# Changing a nanobody against an Adhaeribacter acetyltransferase

Target, an acetyltransferase from Adhaeribacter: MKDIAIFGAGGLGREILLLLRQLNEVSHTWNILGFFDEIPFSGQLNGLPYLGSLTELNAYPEELHLVIGIGNCQAKSNVFSRITNPNIKYPVLVHPSVQLRNYQYYEIGEGTVIGERVVITTNVKIGSHVQVSPACTLAHDVAVDDFCSLMYSVNLAGNVKLHDHVYLGTNSTVIQLLEVGSGTIIGAGAVVTRSLPANCTAVGVPAKIIKAHEIPA

Starting nanobody, numbered sequentially rather than by an antibody scheme: QVQLVESGGGLVQAGGSLRLSCAASGSISGLKETGWYRQAPGKQRELVAVIFSAGGTYYADSVEGRSTISSDNAKNTVYLQLSSLKPEDTAVYYCNALFKDRERRGRTFSYWGQGTQVTVSS

Folding the sequences together gives this model.
Amino acid sequence: MKDIAIFGAGGLGREILLLLRQLNEVSHTWNILGFFDEIPFSGQLNGLPYLGSLTELNAYPEELHLVIGIGNCQAKSNVFSRITNPNIKYPVLVHPSVQLRNYQYYEIGEGTVIGERVVITTNVKIGSHVQVSPACTLAHDVAVDDFCSLMYSVNLAGNVKLHDHVYLGTNSTVIQLLEVGSGTIIGAGAVVTRSLPANCTAVGVPAKIIKAHEIPA
Amino acid sequence: QVQLVESGGGLVQAGGSLRLSCAASGSISGLKETGWYRQAPGKQRELVAVIFSAGGTYYADSVEGRSTISSDNAKNTVYLQLSSLKPEDTAVYYCNALFKDRERRGRTFSYWGQGTQVTVSS
Repeated sequence: MKDIAIFGAGGLGREILLLLRQLNEVSHTWNILGFFDEIPFSGQLNGLPYLGSLTELNAYPEELHLVIGIGNCQAKSNVFSRITNPNIKYPVLVHPSVQLRNYQYYEIGEGTVIGERVVITTNVKIGSHVQVSPACTLAHDVAVDDFCSLMYSVNLAGNVKLHDHVYLGTNSTVIQLLEVGSGTIIGAGAVVTRSLPANCTAVGVPAKIIKAHEIPA
Repeated sequence: QVQLVESGGGLVQAGGSLRLSCAASGSISGLKETGWYRQAPGKQRELVAVIFSAGGTYYADSVEGRSTISSDNAKNTVYLQLSSLKPEDTAVYYCNALFKDRERRGRTFSYWGQGTQVTVSS
């Protein structure tokens, strides 16, 4: 069995724990050690202990698989950038219900989590440290860059490109041939009907920009 | 290092047209998008249009239907064609280019041009 821990003791971290336990029911692969987090807790959380902060993680003396269970894209990326320990490995986790075959021509980067009942069709490229929550659909030729977070039931039509650090809220949809720029946040239930620039928040049906995150002086 | 130089601004009568140019010098490796912004006196800078390196585009509602953003990759130049100009379009227009940081995964950074004045007389 391989040692694994979760960075992040919030809701997404506990969902990753659920996924790891489900994977172990299929094949006894993971020795689940517990949670790292910047915010300590006492006792147990869903049956597992607190292992320490980034300090303890960076000093961990043995090979350790790690999954970063943080839904906020920038926060996940910041945690990742502060992990300097060469013993840390970032596995891809794929729920047993997800069909992945060689004839789909997919790519999935390290640290990415693919949740229950996700549909990946053909020629889909998913980067590193991407969260694909349960029931998402990724149609043909979809590309999802590093550190994106797709919440529950997100639907991406054909040839959609999500640039890095895009957050898609639960039940949002992006129609075909569109790009969503780096760092953009799409509100829950939104339908994106035109490409959106980087670093904004868009909501509604059709999705409209309600906030620009970066407006230089 | 990338430098952006805007050109094509000037004085134009309402209903007229202008083509703004943003020429990039230096390496454009890692370019994700190029955008046009504008800032009227006493107002915040606002996004006008974006073209992604892959060709996708975005237009603000205020210019939708009367603007076209395009690129000439051979010249490393992005164009913004504005037509049916209104006095409300009077502003300094700035080019912004957003790049992926190849050394630090998950980071981006941008460069700004110095701006070009567009003045639309009534």

All structures and binding changes here are computed, not measured, and reflect how a structure prediction model rates each variant's interface.

## 1. K32T, Y58M and R105Y

In the starting binder, K32 in CDR1 forms salt bridges with target D145 and D164. Y58 in CDR2 packs against target S195, L196, P197 and I209, while R105 in CDR3 pairs with target E110 and D146 and touches F80 and F147.

Predicted binding is much weaker. T32 has no steady partner, M58 keeps only target S195 and P197, and Y105 hydrogen-bonds to target E110. Lost charge pairing and packing may both contribute.

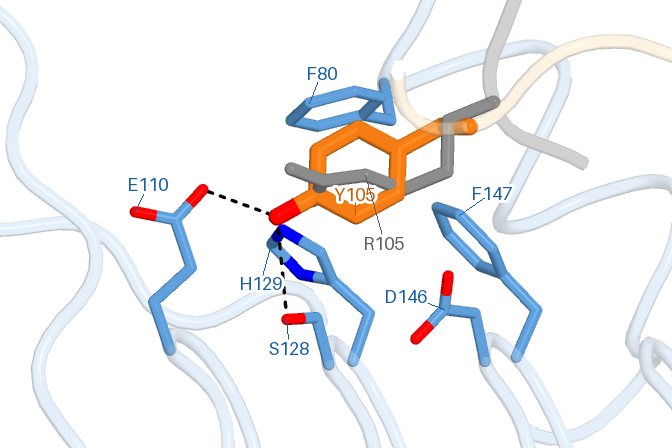
R105Y near target F80, E110 and F147, with the old side chain gray, the new one orange and target residues blue. Each close-up shows one of several predicted models, with close polar atoms joined by dashes; the description keeps to bonds found in a majority of the models.

## 2. Y58L and R105L

Leucines replace the binder's Y58, which reaches target I209, and R105, which pairs with target E110 and D146.

Again, predicted binding is far weaker. L58 falls short of target I209, and L105 packs on target F80, D146 and F147 without salt bridges. Either change could be responsible.

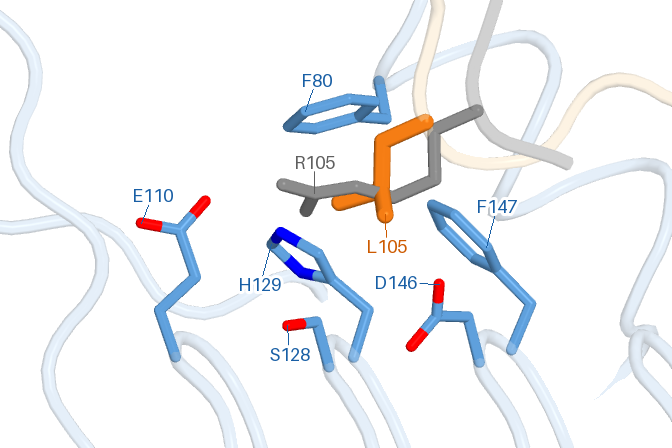
R105L beside target F80, D146 and F147.

## 3. E33F and G106V

Binder E33 in CDR1 hydrogen-bonds to the backbone of target A198, and the backbone of G106 in CDR3 bonds to target H165.

Predicted binding is much weaker, and the model cannot place this candidate confidently. Phenylalanine cannot make glutamate's hydrogen bond, but without a reliable structure the cause stays open.

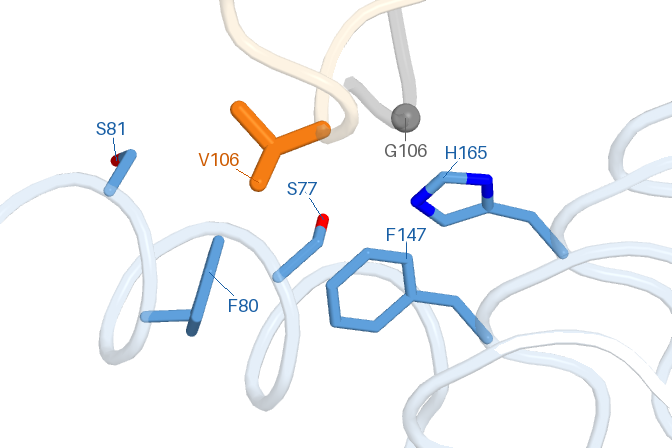
G106V near target S77, F80 and H165.

## 4. Y58W

The binder's tyrosine over target S195, L196, P197 and I209 becomes a larger aromatic.

Predicted binding is essentially unchanged, so the incumbent stays. W58 covers target P197 and I209, which suggests that either ring suits this nonpolar patch.

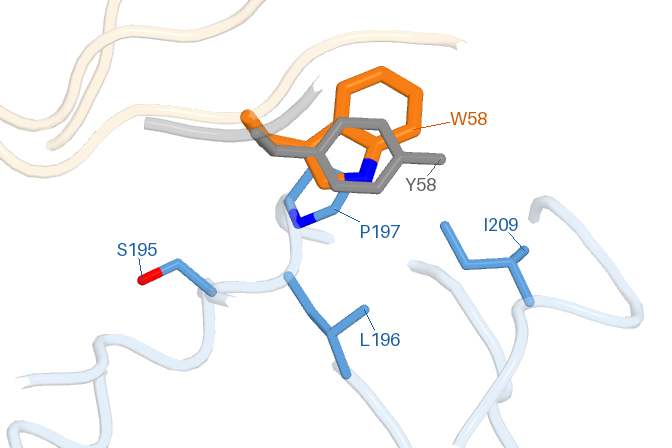
Y58W beside target P197 and I209.

## 5. E33I and F52I

Binder E33 bonds to target A198, while F52 in CDR2 rests on target H163, E179 and G181.

The candidate is predicted to bind far more weakly. No dependable pose emerges, so contacts cannot explain the loss, though both candidates that replace E33 have fared this way.

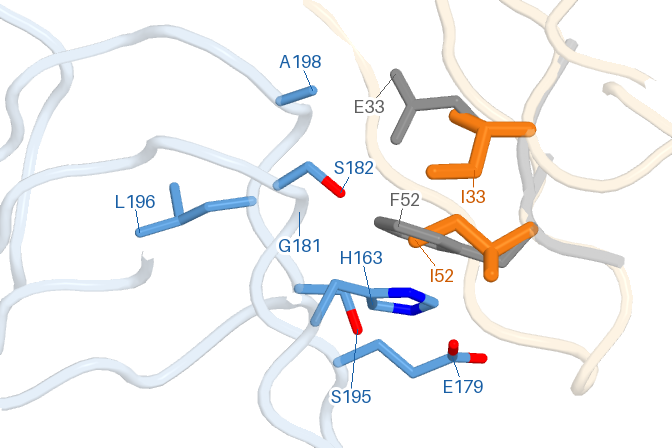
F52I and E33I laid onto the earlier design's pose, near target H163, E179 and A198.

## 6. Y58R

A positive charge replaces the binder's ring on target P197 and I209.

Predicted binding is weaker. R58 bonds to the backbone of target S195 but leaves the nonpolar patch and sits close to target R194. Repulsion probably adds to the cost of lost packing.

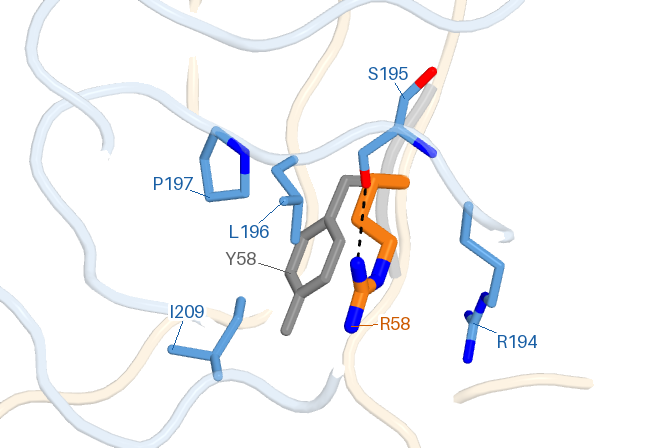
Y58R near target R194, S195 and P197.

## 7. F52L and T108I

Binder F52 lies against target H163, E179 and G181, and T108 in CDR3 only grazes target D164 and S182.

Predicted binding is stronger, and this candidate becomes the incumbent. I108 packs against target D164 and S182. L52 touches only target E179, which gains hydrogen bonds from the backbones of binder A54 and G55. The smaller leucine may let CDR2 settle while isoleucine fills a gap, but their shares cannot be separated.

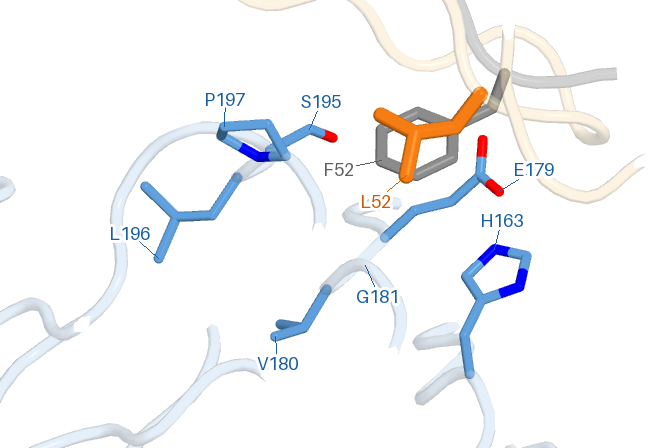
F52L beside target H163, E179 and G181.

## 8. V50F

Binder V50 in CDR2 packs on target P197.

With phenylalanine there, predicted binding weakens. F50 still touches the proline, but binder L47 loses it and binder Y58 loses target L196. The ring probably crowds its neighbors.

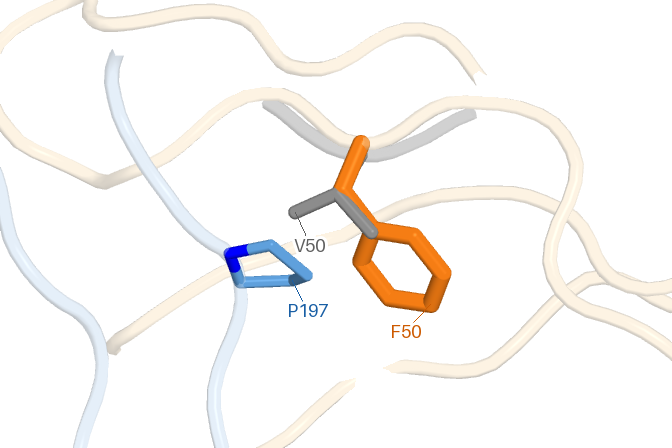
V50F against target P197.

## 9. L52V, S53T and K100L

Binder L52 touches target E179, S53 skims target H163 and E179, and K100 in CDR3 forms a salt bridge with target D146.

Predicted binding is much weaker, and the docking becomes uncertain. Removing a positive charge beside an acidic patch is one plausible cause among the three changes.

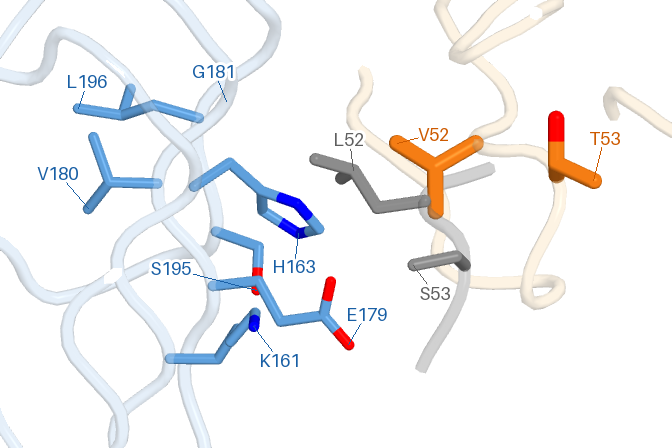
L52V and S53T near target H163 and E179.

## 10. G55T and L98S

The backbone of binder G55 in CDR2 bonds to target E179, while L98 in CDR3 lightly brushes target A198 and N199.

This pair gives far weaker predicted binding. T55 still bonds to target E179, but S98 has no steady contact, and binder K32 and E33 lose their bonds to target H163 and A198. Either change may disturb the loops indirectly.

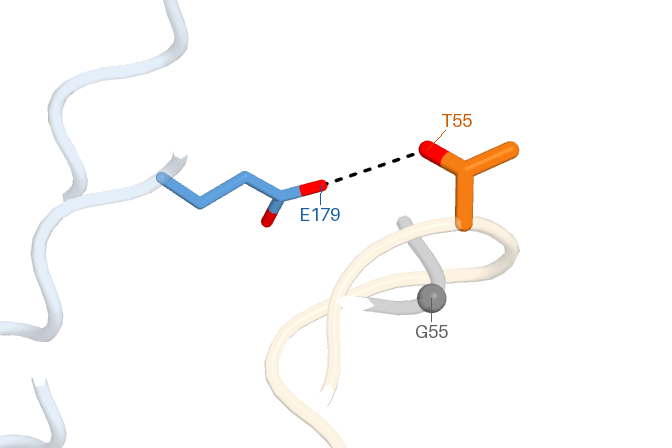
G55T beside target E179.

## 11. G106L

In the incumbent, G106 makes only faint contact with target D164 and H165.

Predicted binding holds about level, and the change is not kept. L106 packs on target F80 and F147 while binder R105 loses target S81, so gain and loss may cancel.

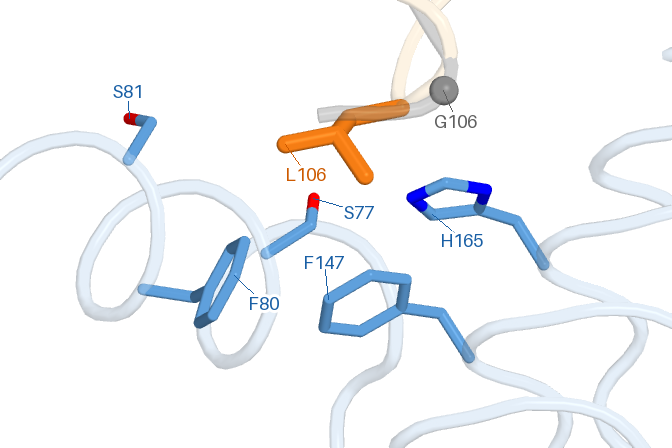
G106L near target F80 and F147.

## 12. Y58L

Binder Y58 now spans target R194, L196, P197 and I209.

Leucine makes predicted binding much weaker. It keeps only target R194 and P197, and binder L47 also loses the proline. Leucine, methionine and arginine all miss target I209, suggesting that this site needs a broad ring. This change could also account for candidate 2.

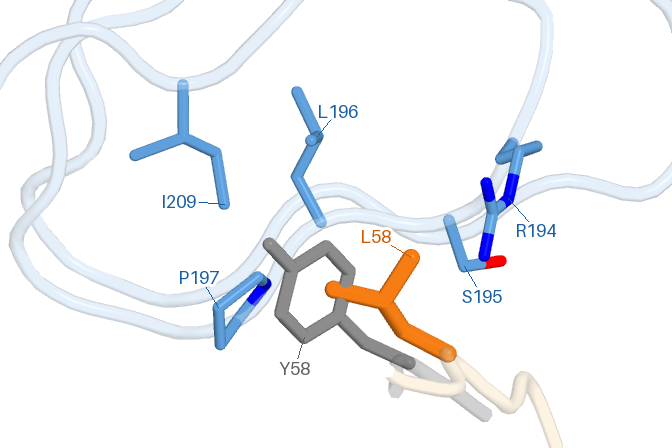
Y58L near target R194, P197 and I209.

## 13. L52V, I108V and S110G

Binder L52 packs on target E179, I108 packs on target D164 and S182, and S110 in CDR3 bonds to the backbone of target P216.

Shortening all three leaves predicted binding far weaker. The pose shifts, V108 loses target D164, G110 has no steady partner, and binder K100 loses its salt bridge to target D146. Several small anchors seem to fail together.

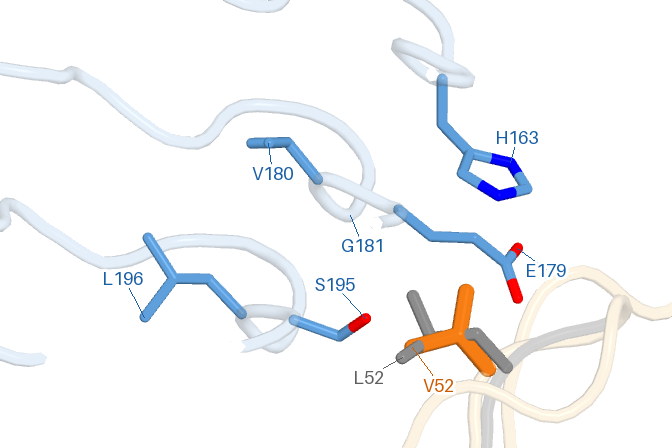
L52V beside target H163 and E179.

## 14. L52Y

Tyrosine replaces the binder leucine that touches target E179.

Predicted binding is much weaker. Y52 gains a hydrogen bond to the backbone of target L196, but binder E33, V50 and A54 lose interactions with target A198, P197 and E179, respectively. Its long, rigid side chain probably displaces more than it adds.

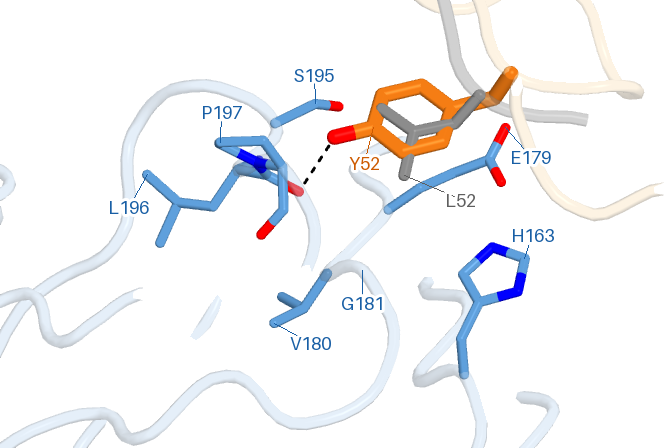
L52Y near target E179, S195 and L196.

## 15. L52M, A54G and Y58W

Binder L52 and A54 both pack on target E179, with A54 also bonding through its backbone. Y58 covers target R194, L196, P197 and I209.

Stronger predicted binding makes this the new incumbent. M52 reaches target E179, S195 and L196, G54 keeps the backbone bond, and W58 holds target P197 and I209. Binder K100 gains a salt bridge with target D164. Flexible methionine may fit where tyrosine does not, though no single change can be credited.

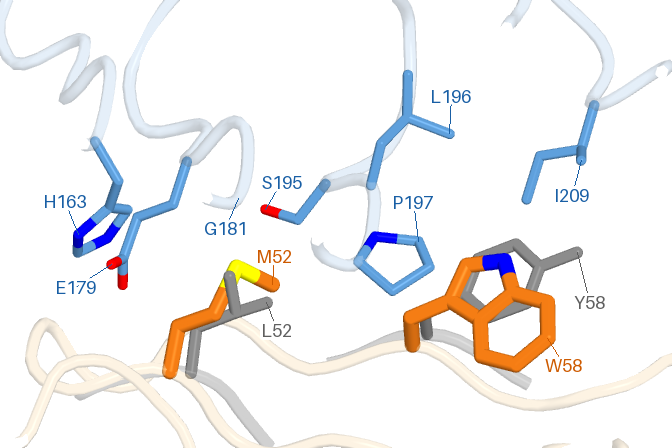
L52M and Y58W near target E179, L196, P197 and I209.

## 16. S53Y

Binder S53 sits at the edge of contact with target H163 and E179.

Predicted binding hardly moves, and the incumbent stands. Y53 engages those residues no more than serine does, so its bulk probably goes unused.

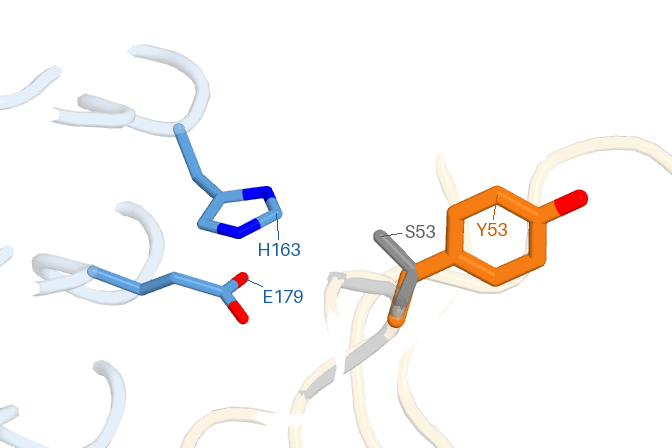
S53Y near target H163 and E179.

## 17. R105L

Binder R105 now packs on target F80 and bonds to the backbones of F80 and I83, without its original salt bridges.

Predicted binding is stronger, and the change is kept. L105 packs against target F80, S128, D146 and F147, and the backbone of binder G106 gains a bond to target S77. Leucine probably suits the two phenylalanines better than an unpaired charge does. In candidate 2, any benefit may have been masked by Y58L, or absent because arginine still had its salt bridges.

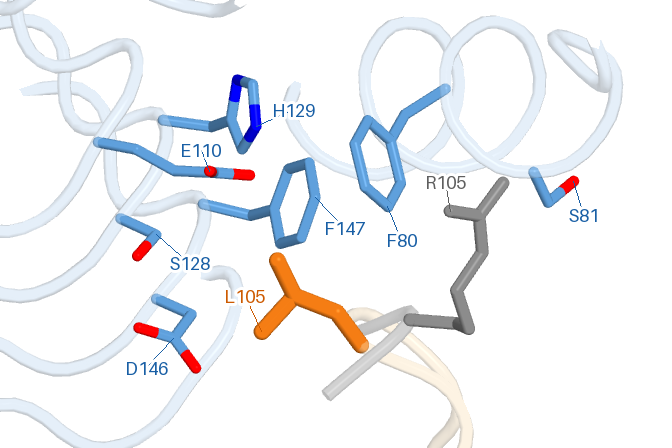
R105L among target F80, S128, D146 and F147.

## 18. K32Q, M52L and F109L

Binder K32 pairs with target D145 and D164 but lies near the like-charged K161. M52 touches target E179, S195 and L196, and F109 in CDR3 grazes target P216 and A217.

Predicted binding is about the same, so none of these changes is kept. Q32 hydrogen-bonds to target D164 and S182, L52 retains only target E179, and L109 has no steady contact. New hydrogen bonds and less repulsion may offset the lost salt bridges.

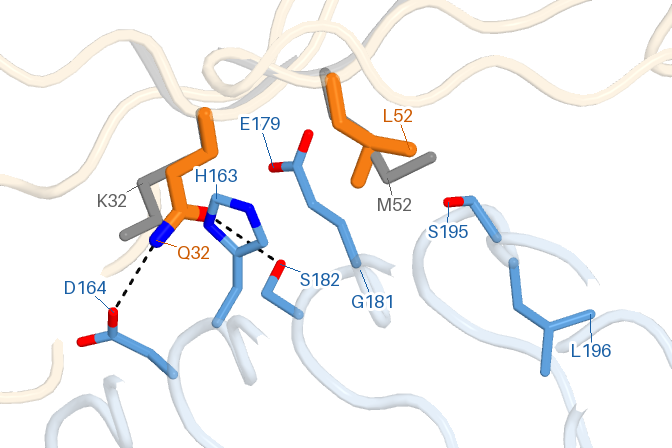
K32Q and M52L near target D164, E179 and S182.

## What the predictions favor

The best design is candidate 17, which carries F52M, A54G, Y58W, R105L and T108I. It has a confidently modelled interface and much stronger predicted binding than the start.

Final nanobody: QVQLVESGGGLVQAGGSLRLSCAASGSISGLKETGWYRQAPGKQRELVAVIMSGGGTWYADSVEGRSTISSDNAKNTVYLQLSSLKPEDTAVYYCNALFKDRERLGRIFSYWGQGTQVTVSS

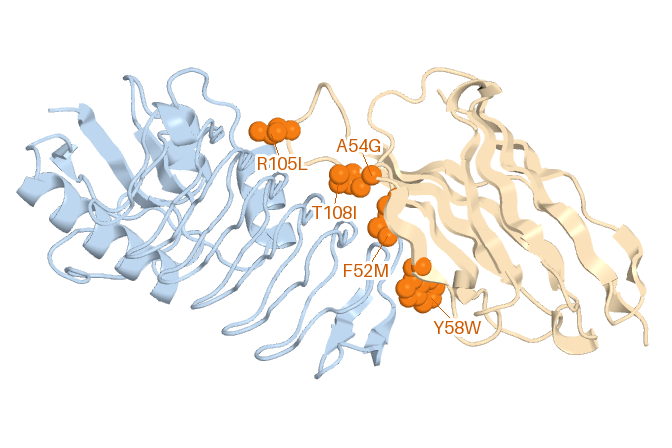
The final complex, with the target pale blue, the binder pale orange and side chains that differ from the start as orange spheres.

The predictions favor tyrosine or tryptophan at binder position 58 over target P197 and I209, with a compact valine beside it at 50. They favor leucine at 105 against target F80 and F147, and methionine or leucine at 52, where the backbone of binder residues 54 to 56 bonds to target E179. Isoleucine at 108 accompanies a predicted gain but is never tested alone.

Around this packing, the best design keeps K32 and K100 facing target D145, D146 and D164, though a candidate with glutamine at 32 holds level. Binder E33 and S110 bond to the target backbone, and framework E64 pairs with target R194. Every candidate that replaces E33, K100 or S110 fares poorly in the model, always alongside other changes.

The predictions argue against leucine or arginine at 58, phenylalanine at 50 and tyrosine at 52. Extra bulk at 53 or 106 brings no predicted gain, and a new contact appears to help only when the neighboring ones largely survive.